# Mutating a minibinder against DA05R1

The binder covers a mostly helical face of the designed protein DA05R1. Aromatic and aliphatic side chains lie across this surface, interspersed with lysines, arginines and glutamates. The binder, an 83-residue miniprotein, meets it with its first and third helices.

Target sequence: ADENIAKFEKAYKKAEELNQGELMGRALYNIGLEKNKMGKAREAAEYFFRAAIVFYKEHDTDGLRRAAKSLKEAITAIPEEEGRKEAKEMAKKAEEWLQAEQNN

Starting binder: MSPEEFRELLRLYRETERVFREFVNHPNVSDAAKAAARRAFAEQRRELERIRTFPELKWALFELWASLVDSQREMRRVLRAAQ

Here is the predicted structure of the unmutated complex.
């Protein structure tokens, strides 16, 4: 898990240097998946939201849909004292973006 | 807030600033749209300074990040229509 995260972080930095937004979003999403495997649900939600931001900026609706779904699913594993409320707000924002892409 | 997160925020802020400067100087963008963009960017600049002062405000970071993306998306849409 830590080895995979380091590889995805390197991929993110390279994509950022090359201004490849979809690859940046995919790297962040994959880090979120690894954080979920480690039981770090709050961190996973943050990475899924960061991925959603990038996918929305890049008009990558499929990526945004995946990130929004994974973010929503991660919420149930976040203890209330670890920011479940903030994660719900992130998920609501990501869903708003997804609807905007699908309707407009 | 990690240095990586702040660097990402600052990069997006600089991108937004570039689009904003084009937007408010564009002859075919209405004065009302320019005024709205100026208010939004001024608020974003203030939020950036607040986050620099209080780097522990992780939610404020994500809110500003989202605000910058929303603004870029809207300004680029209007700029394309103004061509």
């Amino acid at each position: 898990a830590d080895e995979n995260i380091a590889k995805f972080e390197k991929a993110y930095k390279k994509a950022e240097e090359l201004n490849q937004g979809e690859l940046m979003g995919r790297a962040l999403y994959n880090i979120g998946l690894e954080k979920n495997k480690m039981g770090k649900a709050r961190e996973a939600a943050e990475y899924f939201f960061r991925a959603a931001i990038v996918f929305y900026k890049e008009h990558d609706t499929d990526g945004l849909r995946r990130a929004a779904k994974s973010l929503k699913e991660a919420i149930t594993a976040i203890p209330e004292e670890e920011g479940r409320k903030e994660a719900k707000e992130m998920a609501k924002k990501a869903e708003e973006w997804l609807q905007a892409e699908q309707n407009n | 807030m990690s240095p990586e997160e702040f660097r990402e925020l600052l990069r997006l802020y600089r991108e937004t600033e570039r689009v904003f400067r084009e937007f408010v100087n564009h002859p075919n963008v209405s004065d009302a749209a320019k005024a709205a963009a100026r208010r939004a960017f001024a608020e974003q600049r203030r939020e950036l300074e607040r986050i620099r002062t209080f780097p522990e405000l992780k939610w404020a970071l994500f809110e500003l990040w989202a605000s910058l993306v929303d603004s870029q998306r809207e300004m680029r849409r209007v700029l394309r229509a103004a061509q």

Every structure and outcome here comes from a computer prediction, with nothing measured in an assay. Each trial makes one mutation in the parent sequence, the best binder found up to that point.

## Trial 1: E8N

Computed binding goes down with E8N, in the binder's first helix. The glutamate only grazes target Y12 and E16, whereas asparagine hydrogen-bonds to Y12, and binder W59 picks up a contact with target R42. These gains don't explain the drop, though the shorter side chain may fill the space less well.

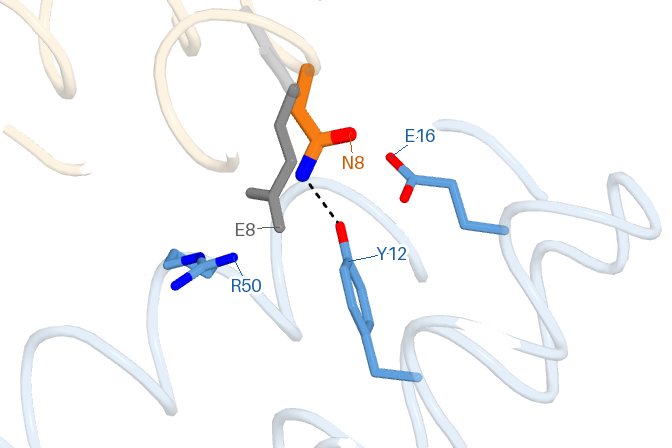
E8N near target Y12, E16 and R50, with the old side chain in gray, the new one in orange and target residues in blue. Here and below, any dashes link polar atoms that lie close in one sampled model; the text counts only contacts that most of the models share.

## Trial 2: F62Y

F62Y, in the third helix, leaves computed binding about the same. Tyrosine lies against target E46, F49 and R50 just as phenylalanine does, and binder W59 again reaches target R42. The site seems to have room for a hydroxyl but little use for it. The parent keeps F62.

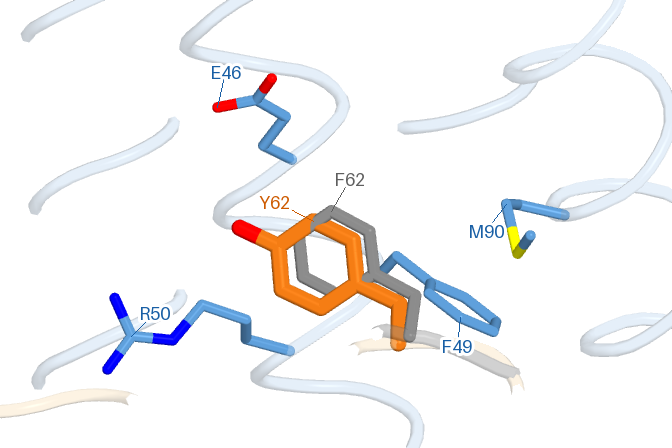
F62Y with target E46, F49, R50 and M90.

## Trial 3: F62L

With F62L, computed binding hardly moves. Leucine retains the ring's three partners and adds target M90. Elsewhere, binder A66 meets target F49 and I53, and binder E4 pairs with target K13, while the salt bridge from binder K58 to target E46 disappears. Gains and losses may cancel, but an aromatic ring appears optional here. The parent is unchanged.

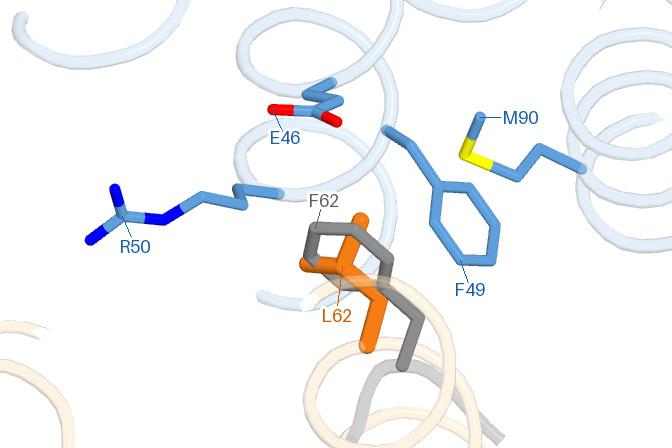
F62L beside target E46, F49, R50 and M90.

## Trial 4: E5D

E5D is computed to be unfavorable. In the first helix, glutamate rests against target R50, and the shorter aspartate forms a salt bridge with it instead. That looks like a good trade, so the contacts leave the result unexplained. Aspartate's weaker preference for helices is one possible cost.

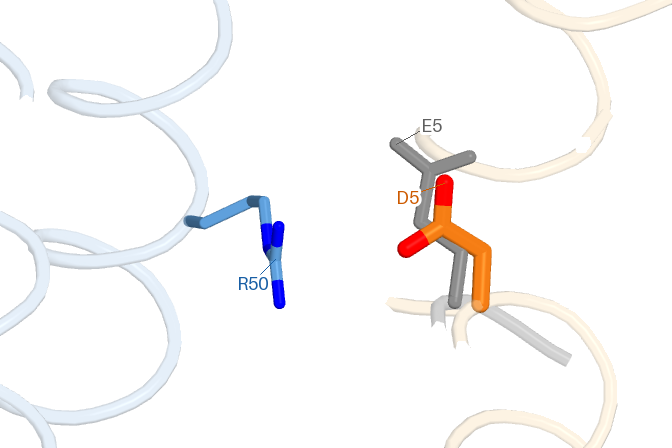
E5D and target R50.

## Trial 5: F62V

Computed binding falls sharply with F62V. The variant has no reliable placement on the target, so its contacts can't be read. Since phenylalanine, tyrosine and leucine all serve here, valine is probably too short to cover target E46, F49 and R50, and its branching next to the backbone may also suit the helix poorly.

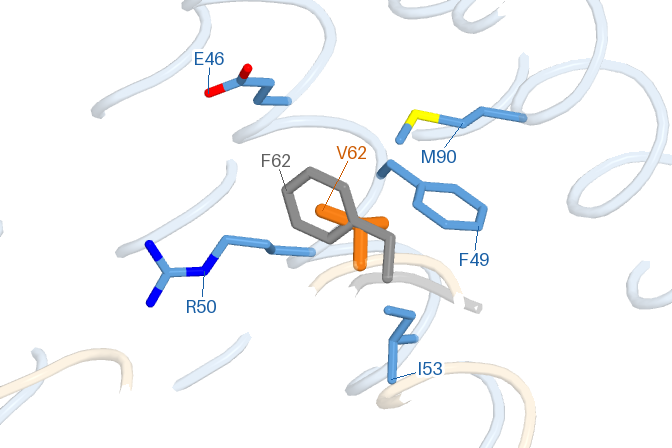
F62V among target E46, F49, R50, I53 and M90.

## Trial 6: Q72N

Q72N, in the third helix, lowers computed binding. Glutamine only brushes target K57, and with asparagine the predicted complex becomes uncertain. So light a contact says little about the cause, although a shorter polar side chain that favors helices less could matter.

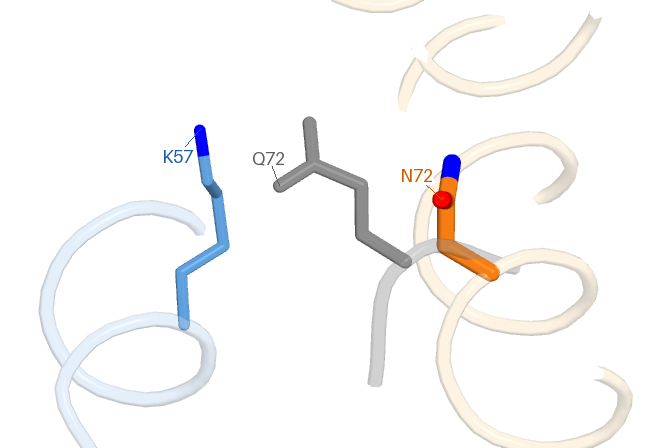
Q72N next to target K57.

## Trial 7: W65R

W65R is computed to be strongly unfavorable. The tryptophan, in the middle of the third helix, spreads over target R50 and I53, while the arginine variant yields no dependable pose. The likely problem is twofold: a broad nonpolar surface is lost, and a positive charge arrives beside the target's own arginine.

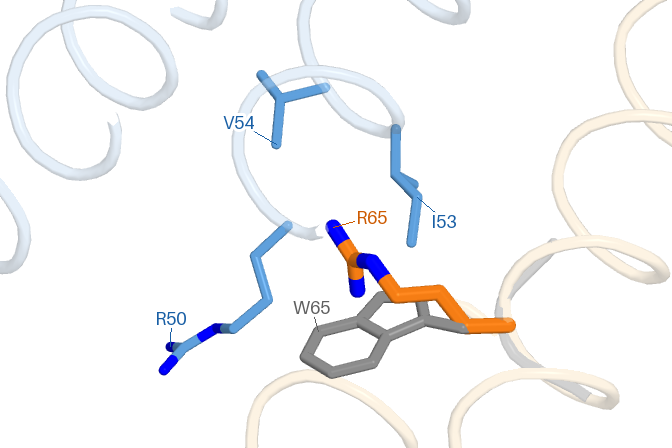
W65R, overlaid on the parent's pose, with target R50, I53 and V54.

## Trial 8: E4D

E4D makes no real difference to computed binding. Near the binder's N-terminus, glutamate skims target Y12 and R50, and aspartate skims target K13 instead. Neither engages firmly, which suggests a peripheral position. E4 stays in the parent.

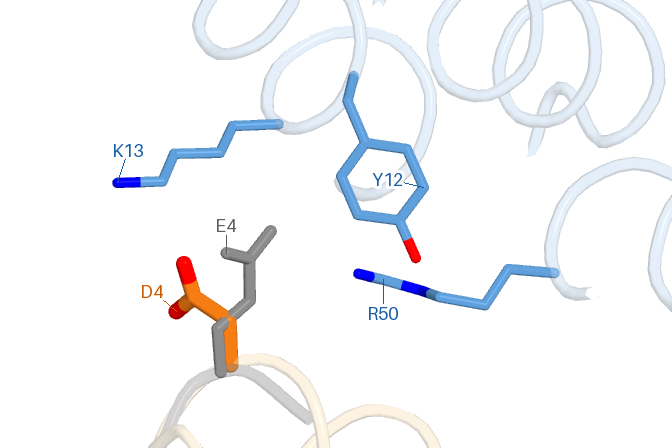
E4D near target Y12, K13 and R50.

## Trial 9: R73E

Computed binding drops steeply with R73E. This third-helix arginine hydrogen-bonds to the backbone of target Y56, lies against Y56 and H59, and forms a salt bridge with target E101. The variant can't be placed with confidence. Glutamate cannot donate that hydrogen bond and would face E101 with a like charge, which plausibly accounts for the loss.

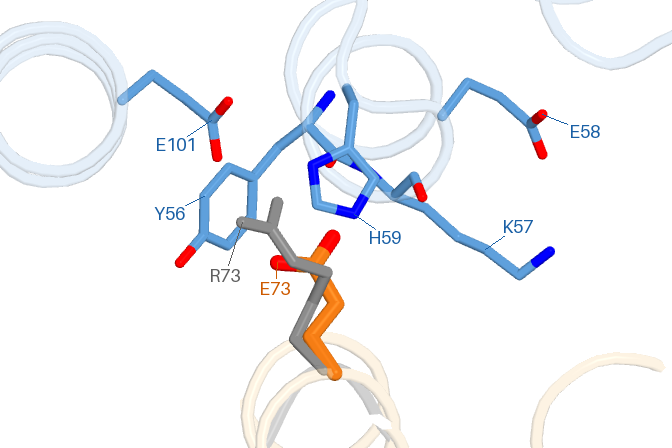
R73E, overlaid on the parent's pose, with target Y56, K57, H59 and E101.

## Trial 10: L12I

L12I is computed to be roughly neutral. Both isomers sit against target K57 from the first helix. Lysine has a long hydrocarbon stem beneath its charge, and either shape apparently covers it adequately. The parent retains leucine.

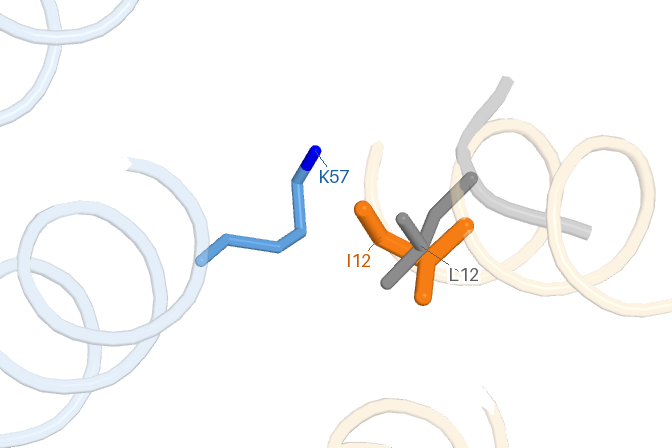
L12I against target K57.

## Trial 11: E15N

With E15N, computed binding goes down a long way. The first-helix glutamate makes a salt bridge with target K57, whereas the asparagine variant has no trustworthy pose. Being shorter and neutral, asparagine cannot replace that pairing, so the charge at this position probably matters.

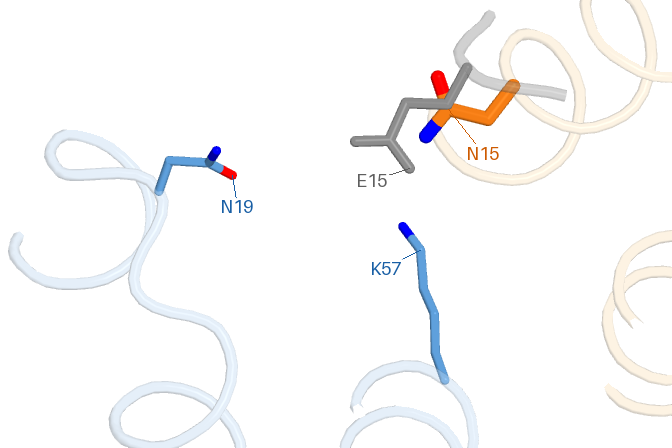
E15N with target N19 and K57.

## Trial 12: V69A

V69A is computed to be unfavorable. Valine, in the third helix, nestles against target Y56 and K57, but alanine makes only glancing contact with target I53 and Y56. Binder E5 also ends up near the like-charged target E46. Removing two methyl groups likely leaves this nonpolar spot underfilled.

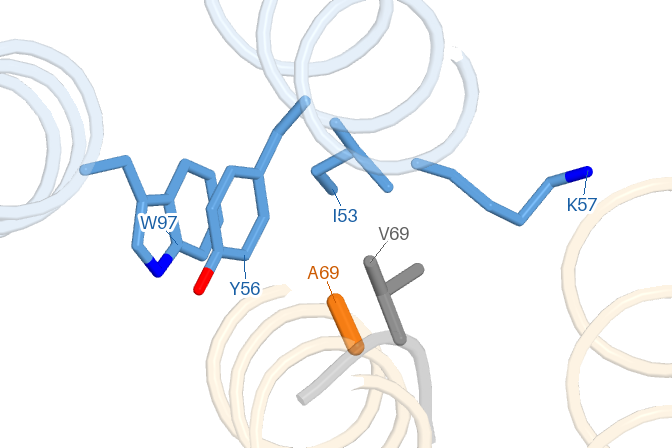
V69A among target I53, Y56, K57 and W97.

## Trial 13: Q72I

Computed binding goes up with Q72I, and the mutation joins the parent sequence. Isoleucine touches target K57 as lightly as glutamine does. The visible gain is one helical turn away, where binder V69 now also meets target I53 and W97, although binder E5 sits near the like-charged target E46. Given the result with asparagine, a nonpolar side chain at 72 may help this part of the helix settle onto the target.

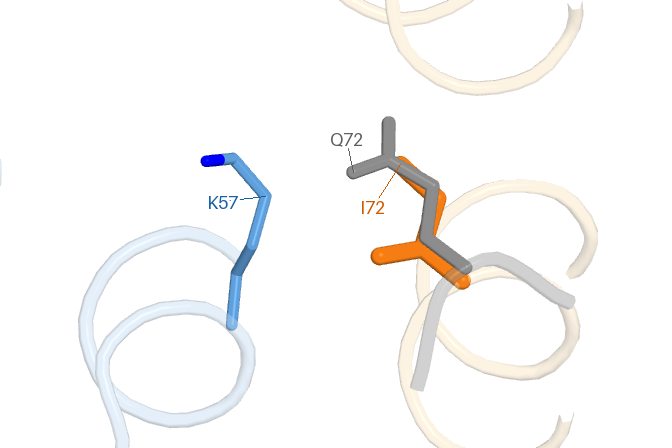
Q72I next to target K57.

## Trial 14: K58A

K58A is computed to be highly unfavorable. The lysine, early in the third helix, forms a salt bridge with target E46, and alanine has no lasting contact. Binder E5 and F62 also lose hold of target R50, and binder R11 loses its hydrogen bond to target N19. Because F62L gives up the same K58 bridge without a net cost, the wider loosening may matter as much as the bridge itself.

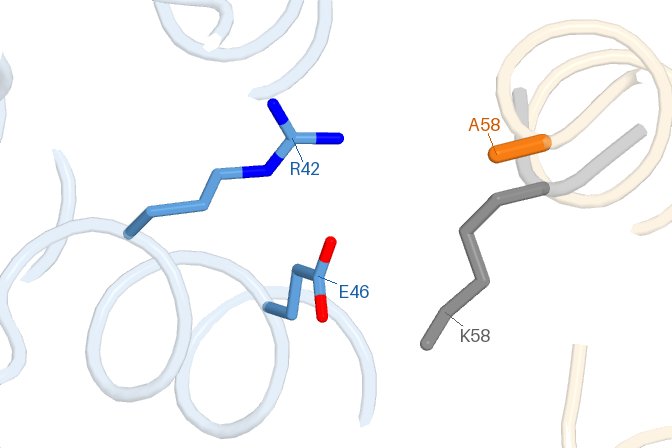
K58A with target R42 and E46.

## Trial 15: E8M

E8M raises computed binding by a large margin and is carried forward. In the current parent, E8 hydrogen-bonds to target Y12 and forms a salt bridge with target R50. Methionine gives up both to lie against R50 and I53.

Binder R11 shifts too, exchanging its salt bridge with target E16 for a hydrogen bond to that residue's backbone and contact with target M24. Binder E5 loses its bridge to target R50, and binder F62 no longer rests on that arginine. Together with E8N, this suggests that position 8 benefits more from long, nonpolar reach than from polar bonds.

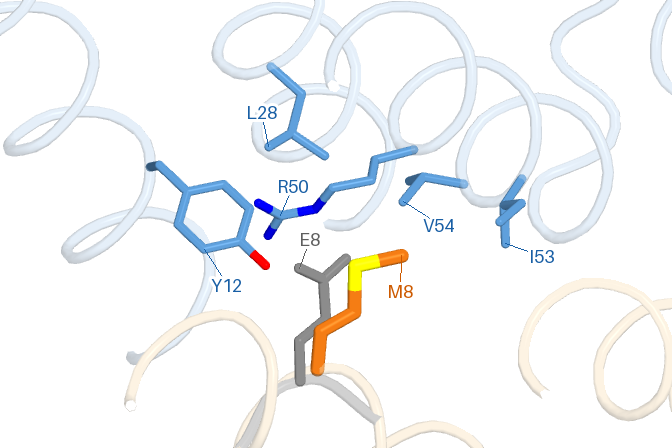
E8M among target Y12, R50, I53 and V54.

## Trial 16: V69Y

Computed binding plunges with V69Y. Valine is by now surrounded by target I53, Y56, K57 and W97, and the tyrosine variant finds no convincing pose. The ring is probably too big for the space. With alanine also unfavorable, this site appears selective for size.

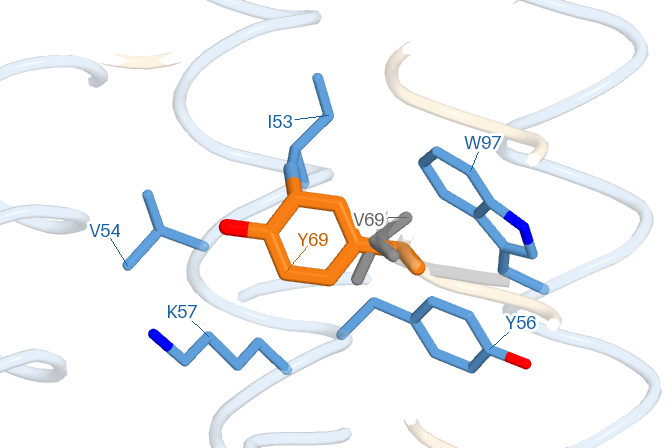
V69Y with target I53, Y56, K57 and W97.

## Trial 17: V19L

V19L is computed to be favorable and enters the parent sequence. Neither valine nor leucine at this first-helix position keeps contact with the target, but binder R76 gains a hydrogen bond to the backbone of target K57. The effect is presumably indirect, perhaps through leucine's stronger helix preference or altered packing within the binder.

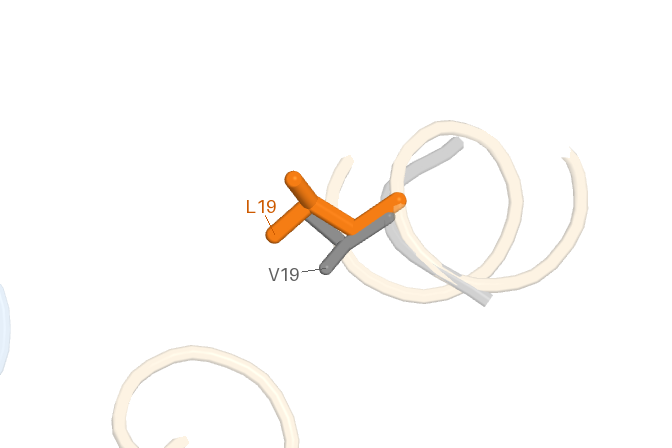
V19L, with no target residue close enough to draw.

## Trial 18: R73T

Computed binding goes down with R73T. In this parent, arginine lies against target Y56, K57 and H59, hydrogen-bonds to H59 and the Y56 backbone, and pairs with E101. Threonine keeps only a contact with Y56, and binder R11 loses its contacts with target M24 and the E16 backbone. It likely lacks the length and charge for this network. The loss is milder than with glutamate, as one might expect without repulsion, though the parents differ.

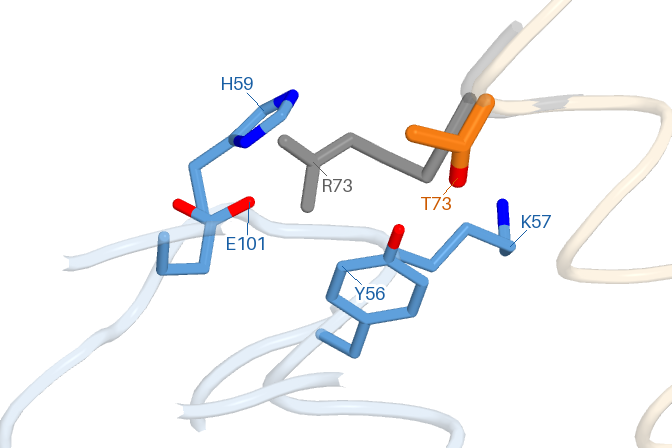
R73T with target Y56, K57, H59 and E101.

## What the predictions favor on this target

The best design carries Q72I, E8M and V19L. Its computed binding is far above that of the starting binder, and its interface is predicted with confidence.

Final binder: MSPEEFRMLLRLYRETERLFREFVNHPNVSDAAKAAARRAFAEQRRELERIRTFPELKWALFELWASLVDSIREMRRVLRAAQ

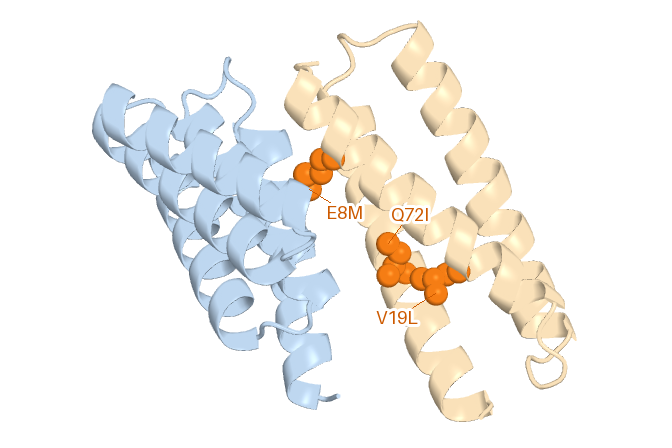
The final complex, with the target in pale blue, the binder in pale orange and the side chains that differ from the start as orange spheres.

The predictions favor nonpolar cover for target F49, I53, Y56 and W97, and for the stems of R50 and K57. On the binder, that means a long methionine at 8, tryptophan at 65 and a valine-sized residue at 69. Position 62 accepts phenylalanine, tyrosine or leucine, and position 12 takes leucine or isoleucine. Isoleucine is preferred at 72, where it rests on target K57 in the final model, and leucine at 19 seems to help from outside the interface.

Around this center, the models favor long charged side chains opposite complementary ones: binder E15 for target K57, binder K58 for target E46, and binder R73 for target E101 and the Y56 backbone. Binder R7, R11, W59 and D70 also make contacts, but no trial tests them.

The changes to avoid are those that shorten or neutralize the charged anchors, reverse the charge at 73, put arginine at 65, shrink 62 to valine, or make 69 much smaller or larger. Short polar replacements at 5, 8 and 72 also lower computed binding, even where they add a hydrogen bond or salt bridge.